# Designing a nanobody against EsaC from *Staphylococcus aureus*

EsaC is a small *Staphylococcus aureus* protein linked to the bacterium's type VII secretion system. The sequence used here may be one domain of it.

Target, EsaC: MEVRSGYLRKAEQYNRLEFNLSIALDDVESTAKDVQTAKSSANKDSVSVKGKAPNTLYIEKRNLMKQKLEMLGEDIDKNKESLQKAKGIAGEKASEYFNKAMN

The binder is a nanobody, a single antibody domain that grips mainly through three loops, CDR1 to CDR3. Residues are numbered sequentially along each chain shown.

Starting nanobody: QVKLQQSGGGLVQPGGSLRLSCAASESIFGFSIMGWYRQAPGNQRELVATIFSSGTTIYADSVKGRFTISRDNAKNTVYLQMNNLEPGDTAVYYCNLIRFPRGEPYSEYWGQGTQVTVSS

In silico complex, binder last:
Amino acid sequence: MEVRSGYLRKAEQYNRLEFNLSIALDDVESTAKDVQTAKSSANKDSVSVKGKAPNTLYIEKRNLMKQKLEMLGEDIDKNKESLQKAKGIAGEKASEYFNKAMN
Amino acid sequence: QVKLQQSGGGLVQPGGSLRLSCAASESIFGFSIMGWYRQAPGNQRELVATIFSSGTTIYADSVKGRFTISRDNAKNTVYLQMNNLEPGDTAVYYCNLIRFPRGEPYSEYWGQGTQVTVSS
């Protein structure tokens, strides 16, 4: 009875962690979409140059912004992968402790 | 005191399907564990399926791929969809709810039981 209660408490704690990691994943996925939108907008501006010879400073600033957006996108993808892994482990632990509570 | 009201069940031929329902008298919102257990005559009660508030599920090996547990928190209800039923699935099925009230030990509740009989 007391051992079962301890295992059920651990299962609940990992279930709570798994749920909270799901919320964090939703936030990261939303940010990834925003970055992708920004990358798409930067590319359209690159293609749609109007009426004047581009100056070197403008081109350099634009290319730096595009590079920073690519790096940000990569960092977000790494965070997403880490959160997905942590969420999976939390779910496995919740199941593990629930199974121990049953025995 | 939460009450669990079960419905569904009955007699079905092998290969058939049934859906069990279990409605809680109070909100199951929050961190809770719901599940289905079954007991055949002369046997101990055994886990069939469990679903956590997170959506994570556990199935007994004997029912994987045939049974699906789901929950509807807005209706305070858990379901068990049972497909490709076999005579070995014949048992009384019980709904279970485990809650974790703040500042208290967990609370555990059982439904009244529903007979499922698979026979040709």

Every structure and every effect on binding described here was computed by a prediction model, not measured in a laboratory.

## The site on the target

The modelled site is built almost entirely from helix, in two stretches of the target. One runs from R4 to S22 and mixes greasy residues (L8, A11, F19) with polar and charged ones (E12, N15, R16, E18). The other runs from K87 to N103, with small residues (G91, A94, S95) leading to the greasy F98 and M102.

In the starting nanobody, CDR1 placed F31 on the target's R16 and F19, and I33 on its F98. CDR2 supplied F52 against N15, A94 and F98, while S54 and T56 hydrogen-bonded to E18. In CDR3, I98 and F100 covered L8, and E108 formed a salt bridge with R4.

## CDR1 and the start of CDR2

The first design carried S32→D in CDR1 and T50→Q in CDR2. It was predicted to bind worse than the starting nanobody, which stayed the best design so far. S32 had only grazed the target's N15, and D32 touched nothing steadily. Q50 kept T50's packing on F98, and nearby residues even gained contacts, so the contacts don't explain the drop.

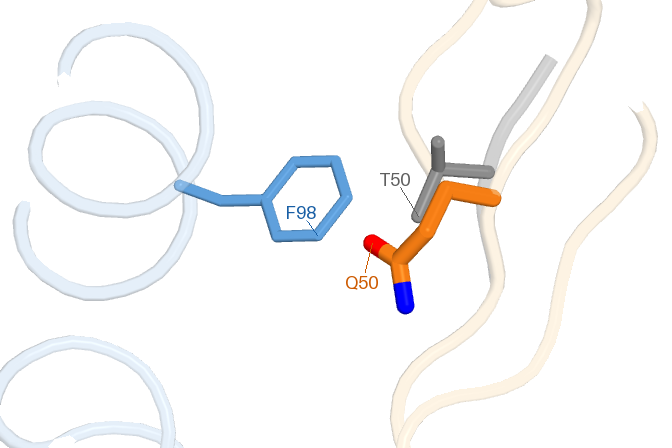
T50→Q beside the target's F98, with the old side chain in gray, the new one in orange and the target in blue. Throughout, dashed lines are the polar contacts of just the one model drawn; a bond that most other predictions lack is treated as absent in the text.

The next design paired F31→Y in CDR1 with S54→A in CDR2. Predicted affinity fell again, and neither mutation was kept. Y31 held F31's packing on R16 and F19 and added a hydrogen bond to the target's N20. S54 had hydrogen-bonded to N15 and E18; A54 only packed against E18. Losing that polar group may have cost more than the tyrosine gained.

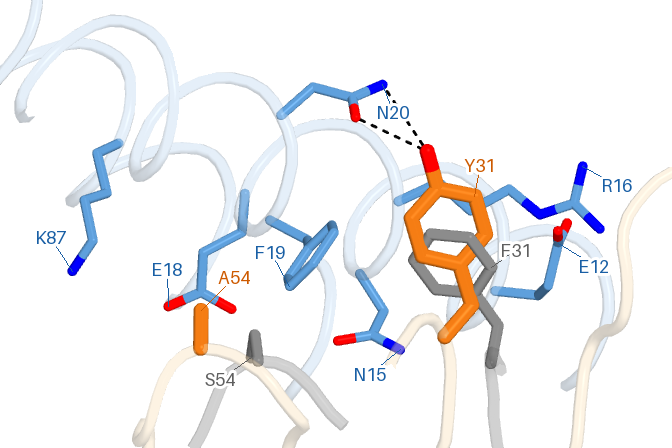
F31→Y and S54→A near the target's R16, E18, F19 and N20.

## The tip of CDR2

Two close substitutions followed, S54→T and T56→S. The modelled interaction got weaker, and the starting nanobody remained the best. T54 kept the hydrogen bond to the target's N15 but lost contact with E18. S56 now only brushed E18, where T56 had made a hydrogen bond. A looser hold on this acidic residue is a plausible reason.

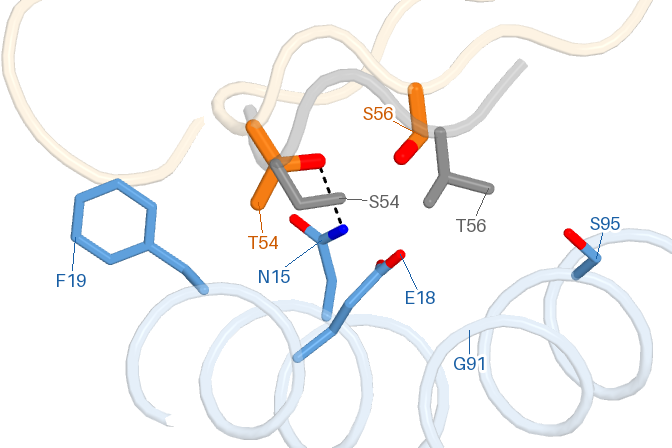
S54→T and T56→S near the target's N15, E18 and F19.

S54→A returned in the next design, this time with F52→V. This one was predicted to bind better, and both mutations were carried forward. The nanobody shifted on the target. F52 had packed on N15, A94 and F98, whereas V52 packed on E18. A54 used its backbone to hydrogen-bond to E18 and K87. I33 gained packing on N15 and A94, while Y106 lost its hydrogen bond to R4. The smaller valine may have made room for the new pose, but the pair can't be separated.

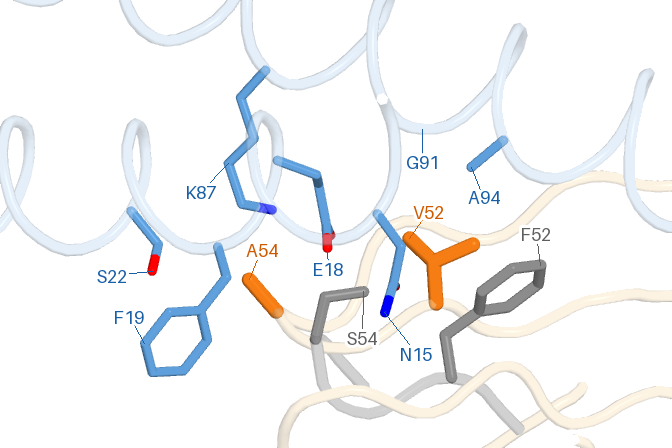
F52→V and S54→A near the target's N15, E18, K87 and A94.

## The greasy patch under CDR3

M34→V in CDR1 came together with I98→L in CDR3. The design scored above the previous best, and both mutations were kept. M34 had made no steady contact, and V34 only grazed the target's F98. I98 had packed on L8 and F98; L98 held both and reached M102 as well. The extra greasy contact is a reasonable explanation, though M34→V may have contributed.

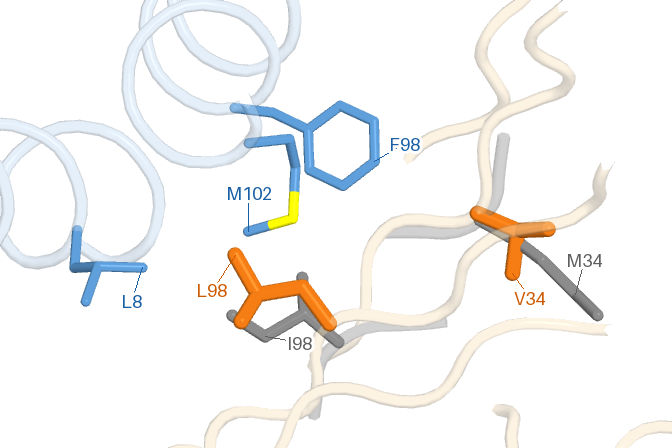
M34→V and I98→L near the target's L8, F98 and M102.

Next came V52→L in CDR2 and Y106→K in CDR3. Predicted affinity dropped steeply, so both were discarded. L52 left the target's E18 for A94. Y106 had packed on L8 and E12 and hydrogen-bonded to E12; K106 packed on L8 alone. The pose moved, and I33 lost its packing on A11 and A94. Putting a charged side chain in place of an aromatic one beside greasy L8 may have hurt.

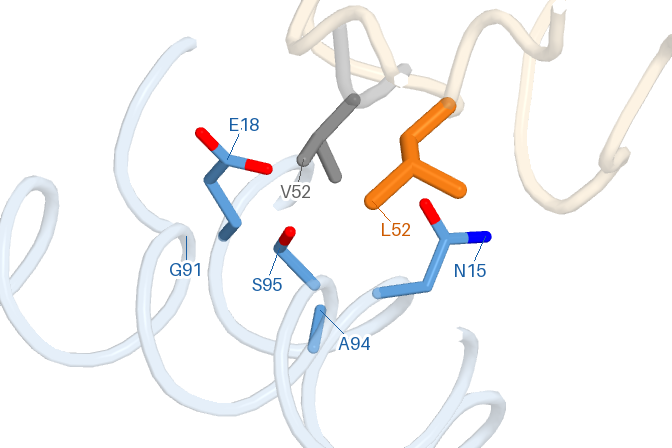
V52→L near the target's N15, E18, G91 and A94.

## Positions 32, 52, 53 and 58

The next design combined S32→R in CDR1 with I58→M in CDR2. It was predicted to bind far worse, and the best design so far stood. The model could not place the variant reliably, so its new contacts can't be read. Before the change, S32 grazed the target's N15, and I58 packed on G91, E92 and S95. A bulky, charged arginine in place of a small serine may have been poorly tolerated.

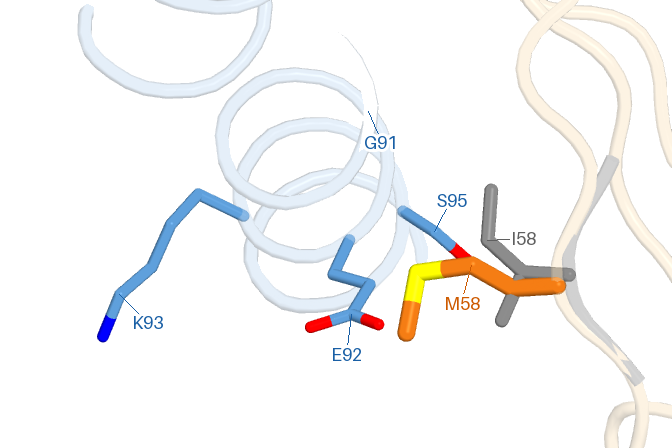
I58→M near the target's G91, E92 and S95, with the variant laid onto the earlier design's pose.

V52→D and S53→Y were then tried side by side in CDR2. The modelled interaction became much weaker, and neither was kept. Again the predicted placement was unreliable. V52 had packed on the target's E18, and S53 had hydrogen-bonded to N15 and, through its backbone, to N15 and E18. An aspartate at position 52 would bring negative charge towards a negatively charged glutamate, a likely penalty.

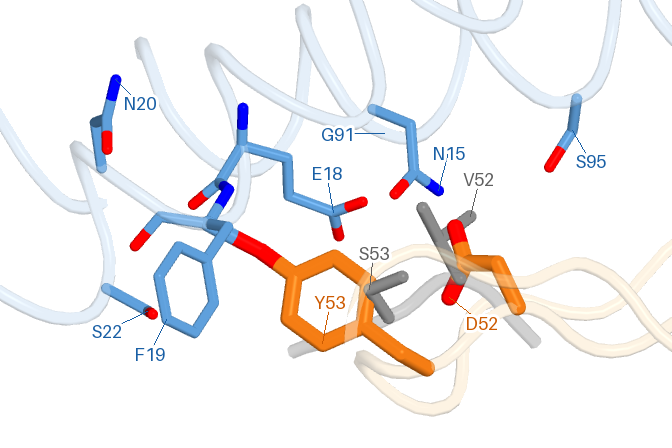
V52→D and S53→Y near the target's N15, E18 and F19.

Another pair joined S53→F in CDR2 to N96→L in CDR3. Predicted affinity was essentially unchanged, and the earlier design was retained. F53 gave up S53's side-chain hydrogen bond to N15 and its backbone bond to E18, but packed on the target's F19. L96 kept N96's packing on F98 and M102. Polar contacts lost and greasy contact gained may roughly have cancelled.

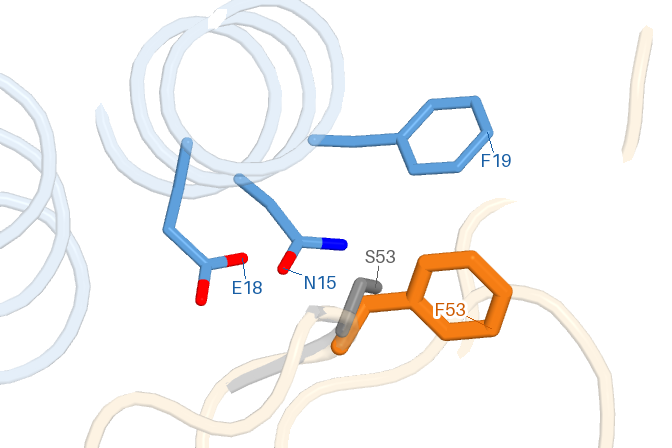
S53→F near the target's N15, E18 and F19.

The same two positions were changed again, to S53→D and N96→D. This time predicted affinity collapsed, and the best design so far was untouched. No trustworthy placement emerged to compare with the old contacts, which were S53's hydrogen bonds to N15 and E18 and N96's packing on F98 and M102. Added negative charge near E18 is one probable problem.

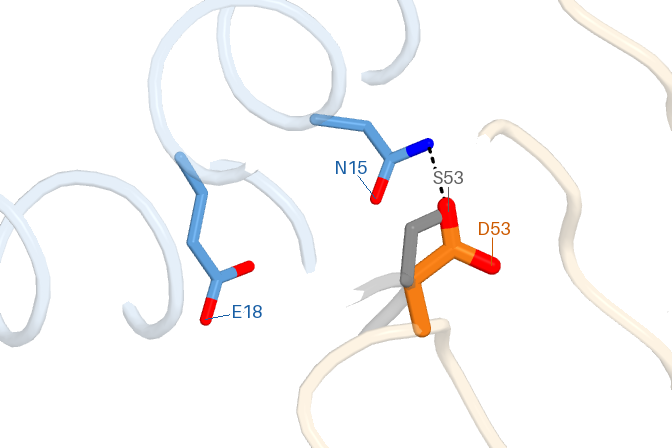
S53→D near the target's N15 and E18.

## Small residues and bulk in CDR2

G55→S and I58→Y, both in CDR2, made up the next design. It scored far below the best, which was kept. G55's backbone hydrogen bond to the target's E18 faded to a light touch. I58 had packed on G91, E92 and S95, but Y58 packed only on S95. I33, L47 and W110 each lost a contact too. Tyrosine's bulk may have fitted badly against this stretch of small residues.

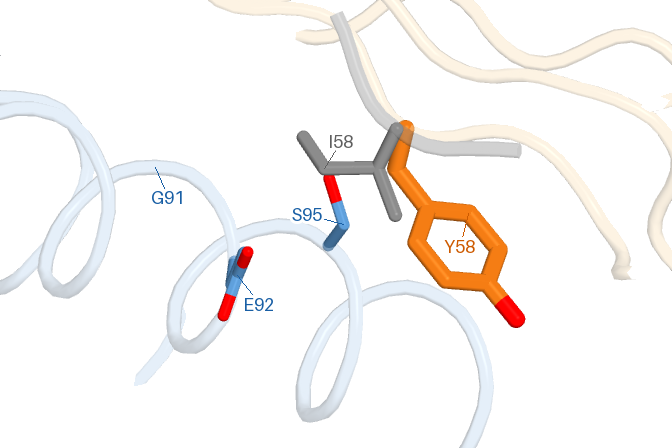
I58→Y near the target's G91, E92 and S95.

S32→F and V52→Y put an aromatic ring into CDR1 and another into CDR2. The design was predicted to bind far worse, and neither ring was kept. The model gave no dependable arrangement. The side chains replaced were S32, grazing N15, and V52, packed on E18. The added size is a plausible cause, but the two rings were never tested apart.

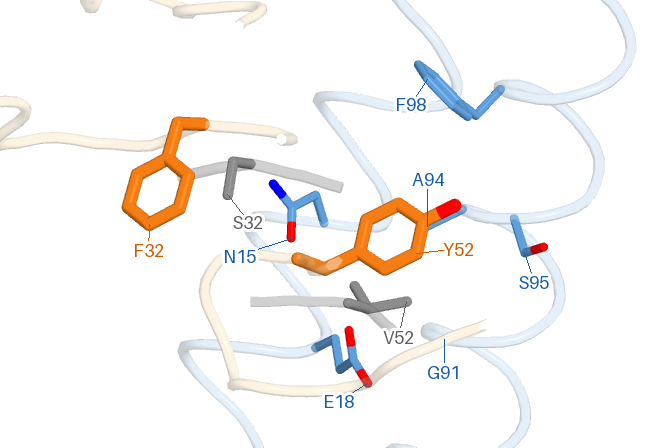
S32→F and V52→Y near the target's N15, E18, G91 and A94.

T50→W in CDR2 was joined by E108→D in CDR3. Predicted affinity fell heavily, and both were dropped. T50 had hydrogen-bonded to and packed on the target's S95, while E108 had bridged to R4 and packed on M102. The variant's own contacts were too uncertain to read. Tryptophan is much larger than threonine, which may have disturbed the fit.

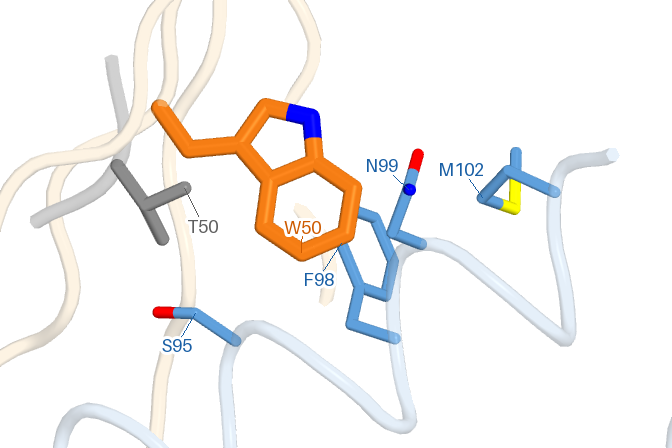
T50→W near the target's S95, F98, N99 and M102.

## CDR1 and CDR3 revisited

F31→Y came back, now with N96→G in CDR3. The design was predicted to bind better, and both mutations were carried forward. The contacts don't explain why. Y31 kept its packing on the target's F19 but lost R16, G96 merely grazed F98 and M102 where N96 had packed, and Y106 lost its hydrogen bond to E12.

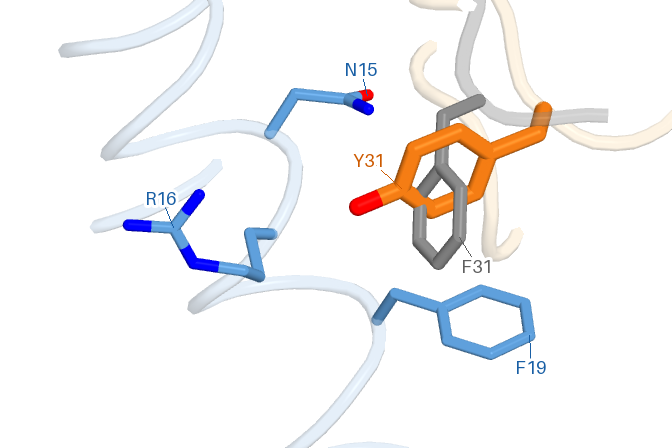
F31→Y near the target's N15, R16 and F19.

Two histidines followed, S32→H and A54→H. The design scored below the new best and was set aside. H32 grazed N15 just as S32 had. H54 kept the backbone hydrogen bond to the target's E18 but lost the one to K87, and V52 lost its packing on N15, G91 and A94. Histidine's extra bulk at position 54 may have loosened the neighbouring fit.

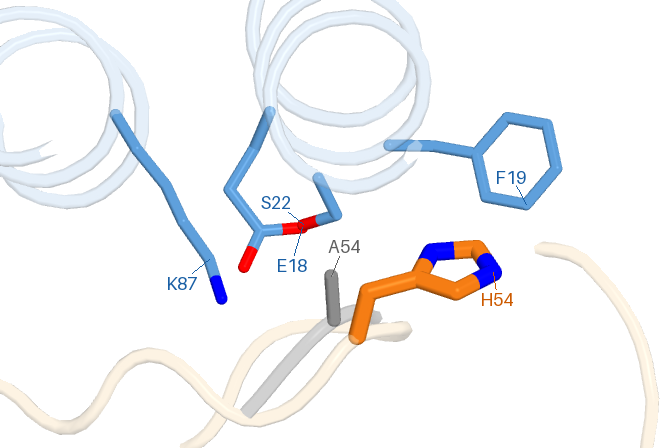
A54→H near the target's E18, F19 and K87.

I33→L in CDR1 was combined with G55→Y in CDR2. Predicted affinity fell far, and the best design so far was unchanged. I33 had packed on the target's A11, N15, A94 and F98, and G55's backbone had hydrogen-bonded to E18. The variant's pose was too uncertain to show what replaced them. A large tyrosine where glycine has no side chain may have been the greater disturbance, though leucine can't be cleared.

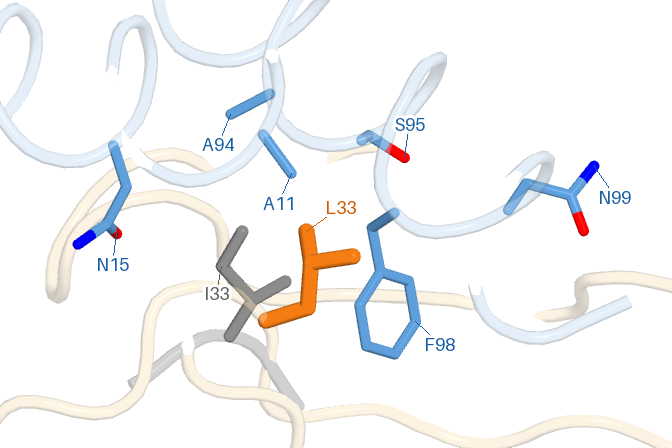
I33→L near the target's A11, N15, A94 and F98, with the variant laid onto the earlier design's pose.

## The best design overall

The best design was the one that added F31→Y and N96→G to F52→V, S54→A, M34→V and I98→L. It was predicted to bind far better than the starting nanobody.

Final nanobody: QVKLQQSGGGLVQPGGSLRLSCAASESIFGYSIVGWYRQAPGNQRELVATIVSAGTTIYADSVKGRFTISRDNAKNTVYLQMNNLEPGDTAVYYCGLLRFPRGEPYSEYWGQGTQVTVSS

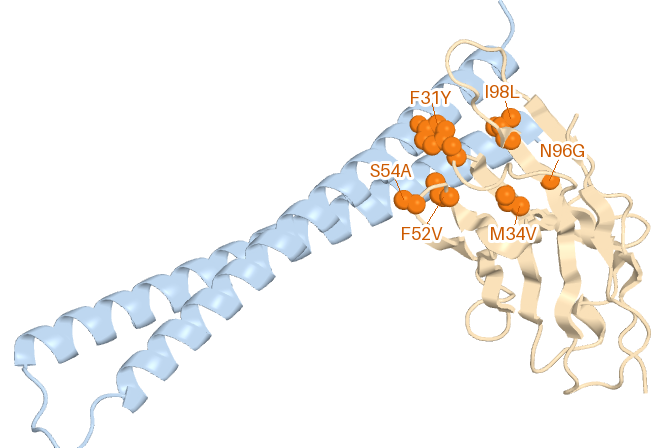
The whole final complex, with the target in pale blue, the nanobody in pale orange and the side chains that differ from the start as orange spheres.

## What this target wants from a binder

The predictions favor a greasy core that meets the target's L8, A94, F98 and M102. I33 and L98 supply much of it, with Y37 and L47 from the framework. Leucine at 98 arrived in an improved pair; leucine at 33 appeared only in a failed one.

Around E18, they favor a compact CDR2. Valine at 52 and alanine at 54 came in together, and larger replacements at either position did worse, always in pairs. Alanine at 54 also failed once, while F52 was still present, so its value may depend on its neighbours. G55 and T56 are best left alone, since their hydrogen bonds to E18 accompany the best prediction.

I58 suits the small residues G91 and S95, and T50 suits S95; every substitution tried at either sat in a losing pair. At 53, serine and phenylalanine looked comparable, while aspartate and tyrosine came with large losses. Position 31 accepts an aromatic residue, but whether tyrosine beats phenylalanine is unsettled. At 96, glycine came with a gain and aspartate with a large loss.

At the far end, E108 is worth keeping for its salt bridge to R4, and Y106 for its packing on L8. The main things to avoid are negative charge near E18 and extra bulk in CDR2. Since the mutations were tested in pairs, these are leanings, not proven rules.